The target is NifX, a bacterial nitrogen fixation protein. Its sequence is: MNTKITVEGDRSMNDAMKVAFATKDMEEINAHFGGAREFVVYNVSKEGFSLCEVIKTDTTGIEDDDKTDFRVRALRGVNIMYCESIGGTAAAKVIRAGIHPMKVNEPTLIEDILKSLVAMINSNPPPWIKRIIHMQTEHDIRQDRWAEGE

The binder is a 125-residue nanobody (VHH) that starts as: QVQLVESGGGLVQPGGSLRLSCAASGFTFSDYDMNWVRQPPGKGLEWVSDISWFGGYATYADSVEGRFTIIRDNDKKMVYLQMTSLKTEDTAVYYCARGSNTLLSPDWLAGLKYEGQGTQVTVSS

Residues are numbered sequentially along each chain, not by an antibody scheme. The site on NifX spans strand residues Y82 and H100 to V104, helical residues around I95 and from D112 to M120, and a proline-rich stretch from S123 to R131. All structures and binding outcomes here are computed, with no experiment behind them.

Trial 1. Binder Y57 lies against target H100 and R131, while binder L109 has no stable partner. Do Y57->L and L109->Q together improve or worsen binding?

Prediction: They improve it, and this variant becomes the baseline, the best design so far. L57 rests on target W128, and Q109 grazes target N124. Leucine may fit better beside the tryptophan, but neither mutation is tested alone.

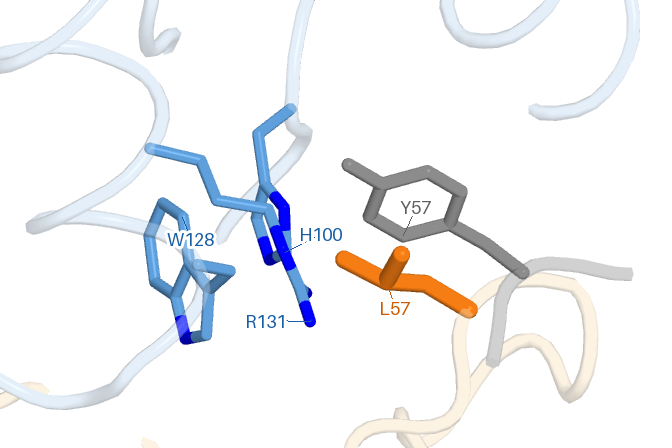
Y57->L, with the old side chain gray, the new one orange, and target H100, W128 and R131 blue. Only one of the repeated predictions is pictured each time, with dashes for its possible hydrogen bonds; only those that persist from model to model count as bonds in the text.

Trial 2. Binder S105 lightly touches target S116 and M120. Is S105->N an improvement over the baseline?

Prediction: Yes, a large one, and it is kept. Asparagine brushes the same residues, so the contacts do not explain the gain.

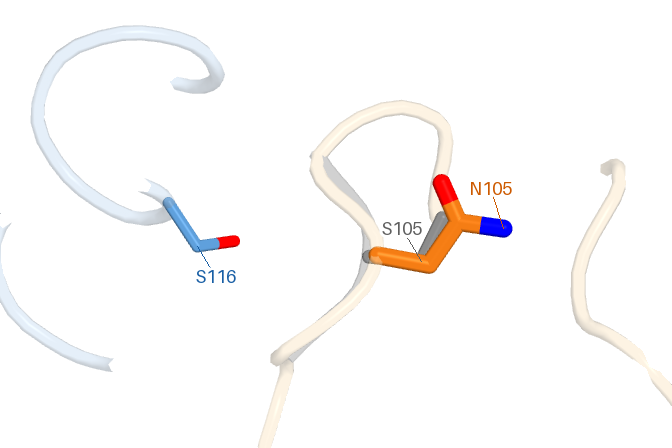
S105->N beside target S116.

Trial 3. Binder W108 lies against target P125, P126 and P127 and hydrogen-bonds to the target's N124 backbone. Is W108->R worth making?

Prediction: Probably not; binding is expected to fall sharply. The variant cannot be placed reliably on NifX. Proline rings stack well on aromatic faces, which flexible, charged arginine probably cannot replace.

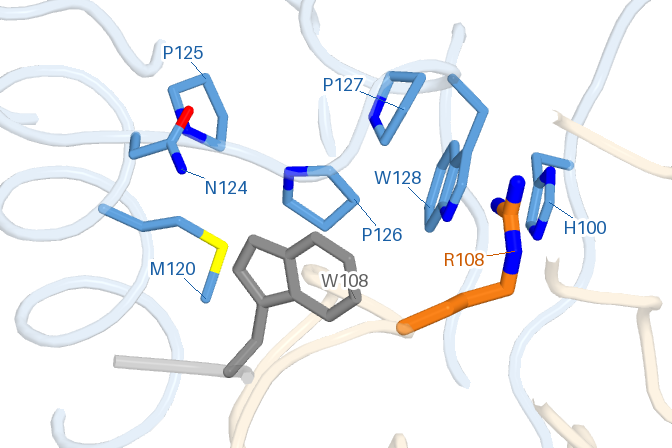
W108->R overlaid on the earlier design's pose, near target N124, P125, P126 and P127.

Trial 4. Binder L57 touches target W128, and binder T102 touches target V104 and makes a backbone hydrogen bond with target Y82. What is the net effect of L57->M with T102->S?

Prediction: A net loss in binding. M57 shifts to target H100, while binder T59 picks up target W128. S102 keeps the hydrogen bond but loses target V104, plausibly for want of threonine's methyl group. Either mutation could be responsible.

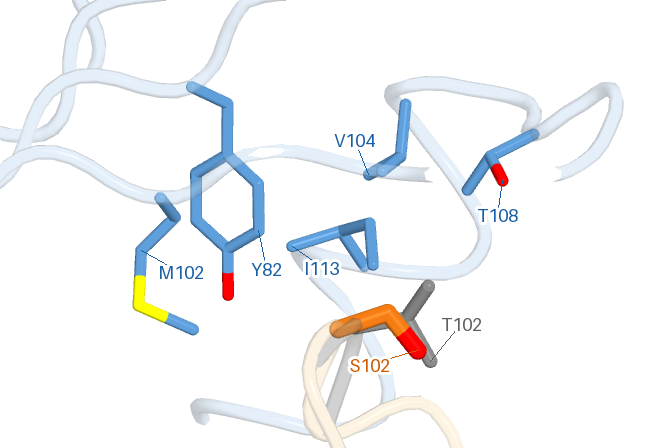
T102->S near target Y82, M102 and V104.

Trial 5. Binder W53 contacts target I86, P101 and K103 and hydrogen-bonds to the P101 backbone. Binder F54 covers target I95, H100 and P101. Do W53->I and F54->I hurt binding?

Prediction: Yes, badly. I53 loses target I86 and the hydrogen bond, and I54 sits on target A91, A92 and I95. New backbone bonds from binder P106 do not compensate. Isoleucine is hydrophobic but probably too small to replace these rings.

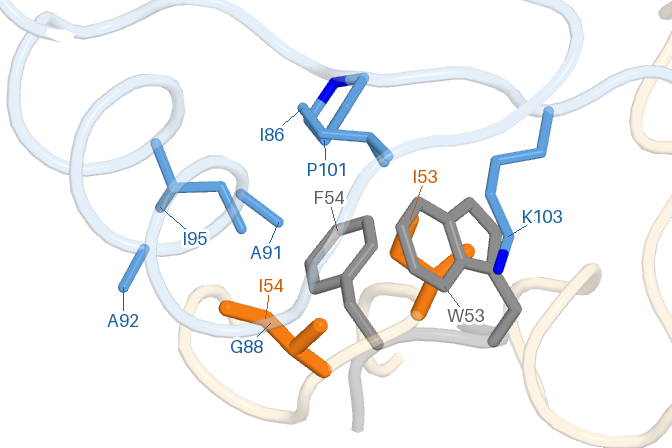
W53->I and F54->I among target I86, A91, I95, P101 and K103.

Trial 6. Binder L104 touches target T108, D112 and I113 and makes a backbone hydrogen bond with target S116. Binder F54 rests on target I95, H100 and P101. How does F54->Y with L104->P fare against the baseline?

Prediction: It fares far worse. Y54 loses target H100. P104 moves onto target I113, S116, L117 and M120, and binder positions 103 and 104 both lose their bonds to S116. Proline's lack of a backbone NH may contribute.

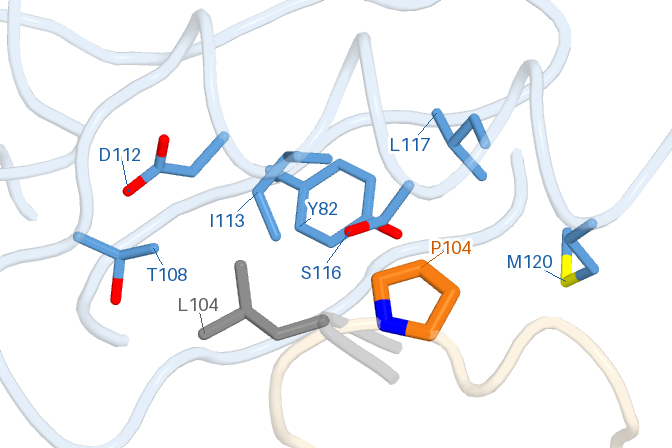
L104->P near target I113, S116, L117 and M120.

Trial 7. Binder L103 nestles among target M102, M120 and W128, and binder L104 meets target T108, D112 and I113. Both backbones bond to target S116. Do L103->I and L104->S improve or worsen binding?

Prediction: They worsen it greatly. I103 only skims target S116 and M120, and S104 only S116. Branching near the backbone at 103, a small polar group at 104, or both may unseat the loop.

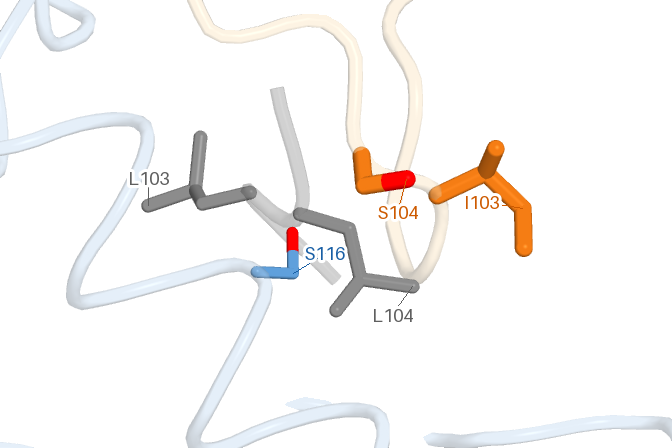
L103->I and L104->S beside target S116, with the old binder overlaid on the new pose.

Trial 8. Binder P106 sits against target A119 and M120. Is P106->I an improvement?

Prediction: No, a large step backward. I106 keeps target A119 but loses M120. Proline's ring may hold the loop in a shape that suits this helix.

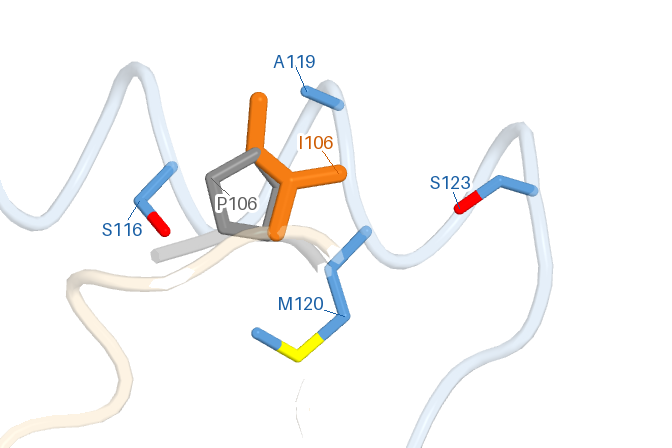
P106->I near target S116, A119, M120 and S123.

Trial 9. Binder T102 engages target Y82 and V104, while binder N105 brushes target S116 and M120. Is T102->I with N105->V worth making?

Prediction: Probably not; a steep fall in binding is expected. I102 makes only glancing contacts, losing the bond to target Y82, and V105 just reaches target M120. Binder Y32 also loses a hydrogen bond to the target's N105. Small polar residues may suit both mutated positions better.

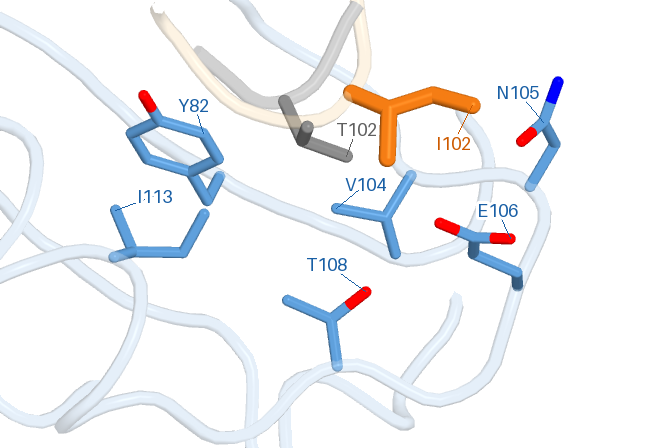
T102->I near target Y82, V104, E106 and I113.

Trial 10. Binder G56 and A58 make no lasting contact with NifX. What is the net effect of G56->A with A58->T?

Prediction: A net gain in binding, and both join the baseline. A56 grazes target I95, and T58 grazes target R131. Such light contacts explain little, though either mutation might steady the loop bearing binder W53 and F54.

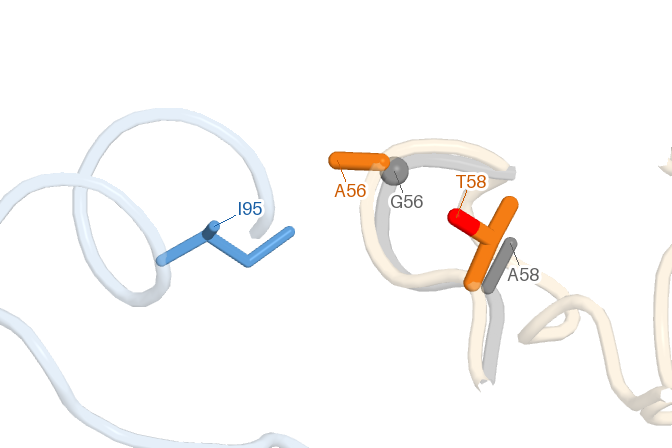
G56->A and A58->T, shown with target I95.

Trial 11. Binder N101 hydrogen-bonds to the backbone of target K103, and binder T102 meets target Y82 and V104. Do N101->W and T102->H hurt binding?

Prediction: Yes, severely. W101 reaches target M102, M120, P126 and W128, and H102 keeps target V104, but both positions lose their hydrogen bonds. Added hydrophobic contact apparently cannot replace that polar fit.

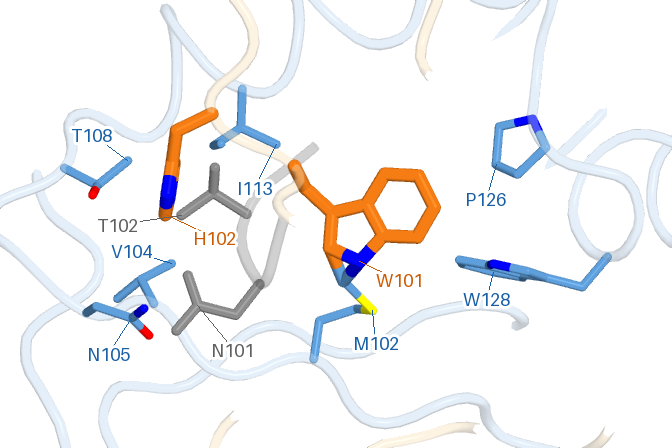
N101->W and T102->H near target M102, V104, P126 and W128, with the old binder overlaid on the new pose.

Trial 12. Binder D31 forms a salt bridge with target K103, and binder T102 contacts target Y82 and V104. How does D31->N with T102->D fare?

Prediction: Much worse than the baseline. N31 trades the salt bridge for hydrogen bonds to target K103 and N105. D102 keeps the bond to target Y82 but leaves V104. The cost could come from the lost charge pair, a carboxylate beside a nonpolar patch, or both.

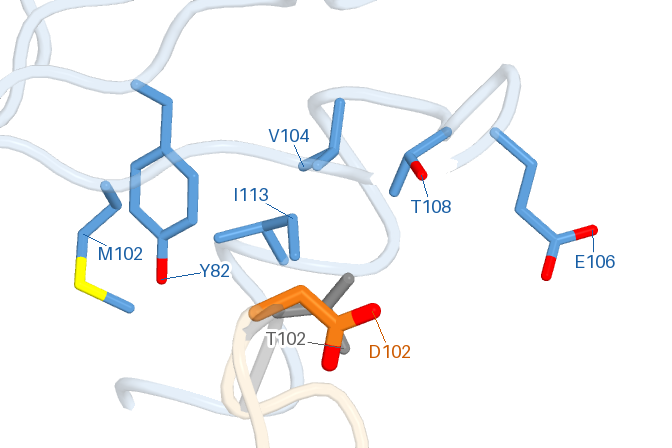
T102->D near target Y82, V104 and E106.

Trial 13. Binder L103 fits against target M102, M120 and W128, with a backbone bond to target S116. Does L103->W improve or worsen binding?

Prediction: It worsens it greatly. W103 keeps the bond but exchanges target M102 for P126, and binder F54, L57 and L104 all lose contacts. The bulky ring probably shifts the wider interface.

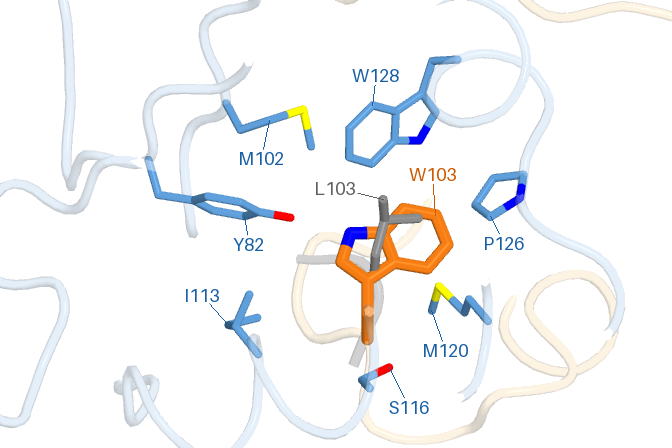
L103->W among target M102, S116, M120, P126 and W128.

Trial 14. Binder T59 rests on target P127, and binder L104 engages target T108, D112, I113 and S116. Is T59->V with L104->Y an improvement?

Prediction: No, a major step backward. V59 only skims target P127 and W128, and Y104 hardly reaches target S116. Binder T102 and L103 also lose contacts, suggesting that tyrosine displaces the loop.

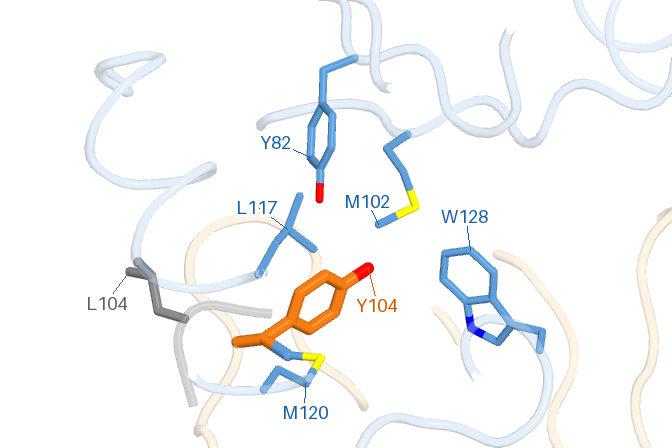
L104->Y with target Y82, M102, L117, M120 and W128, the old binder overlaid on the new pose.

Trial 15. Binder L104 lies by target T108, D112, I113 and S116, and binder W108 along target N124 to P127. Is L104->V with W108->L worth making?

Prediction: Probably not; binding is expected to drop steeply. No dependable bound arrangement emerges. Both side chains stay hydrophobic, so size and shape probably matter.

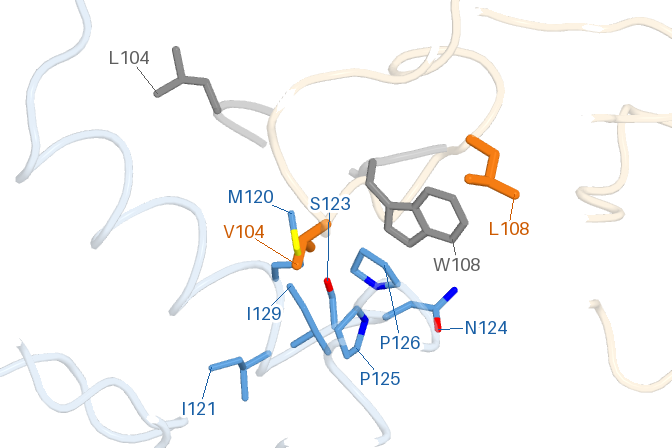
L104->V and W108->L overlaid on the earlier design's pose, with target M120, N124, P125 and P126.

Trial 16. Binder T59 touches target P127, and binder L104 meets target T108, D112, I113 and S116. What is the net effect of T59->Y with L104->V?

Prediction: A large net loss. Y59 spreads over target P127, W128 and R131, but V104 merely brushes target S116, and binder T102 loses its bond to target Y82. Valine may be too short, although its effect is not isolated.

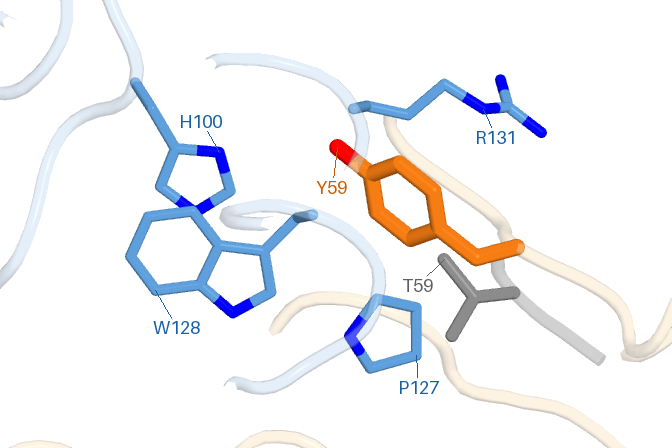
T59->Y near target H100, P127, W128 and R131.

Trial 17. Binder W53 lies across target I86, P101 and K103 and bonds to the P101 backbone. Does W53->Q hurt binding?

Prediction: Yes, greatly. The binder's position becomes uncertain. Glutamine can donate a hydrogen bond, so the missing broad ring is the likelier cause.

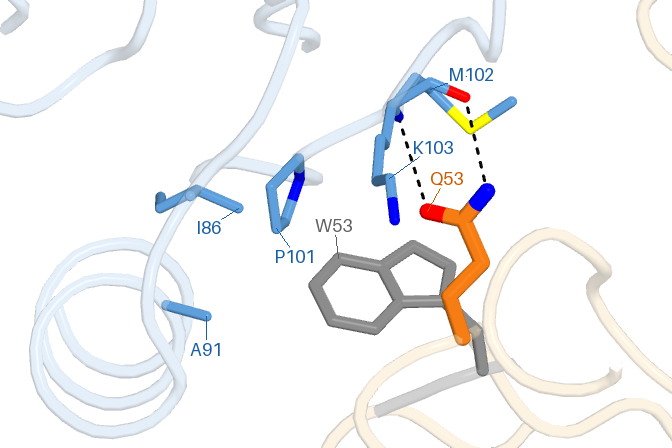
W53->Q near target I86, P101 and K103.

The best design comes from trial 10 and is predicted to bind far better than the start. It carries G56->A, Y57->L, A58->T, S105->N and L109->Q: QVQLVESGGGLVQPGGSLRLSCAASGFTFSDYDMNWVRQPPGKGLEWVSDISWFGALTTYADSVEGRFTIIRDNDKKMVYLQMTSLKTEDTAVYYCARGSNTLLNPDWQAGLKYEGQGTQVTVSS

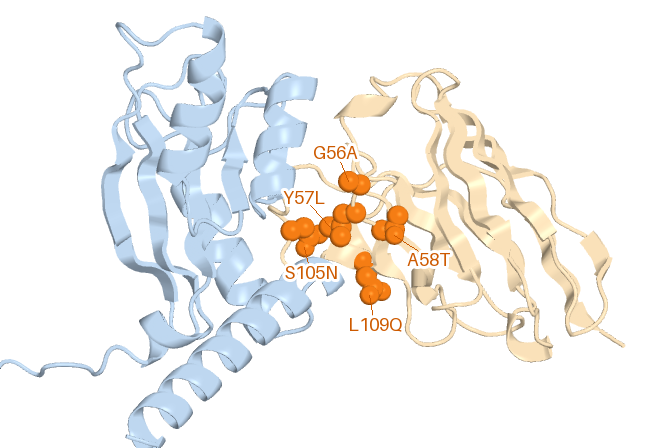
The final complex, with the target pale blue, the binder pale orange and side chains that differ from the start as orange spheres.

Against NifX, the predictions favor a binder with aromatic rings on either side of a closely fitted loop. Binder W53 and F54 cover the patch around target P101, and binder W108 lies on target P125 to P127. In the loop, they favor leucine at 103 for target M102, M120 and W128, leucine at 104 for target I113, backbone bonds from both to target S116, and proline at 106. Polar support comes from binder D31 and N101 at target K103, and binder T102 at target Y82. Single mutations back binder W53, L103, N105, P106 and W108, while the other preferences rest on paired changes.

The predicted gains come at the margins of this core, from asparagine at binder 105 and the paired changes involving 56 to 58 and 109. The predictions argue against removing either interface tryptophan at 53 or 108, resizing the loop leucines, replacing P106, or giving up the loop's hydrogen bonds for extra bulk.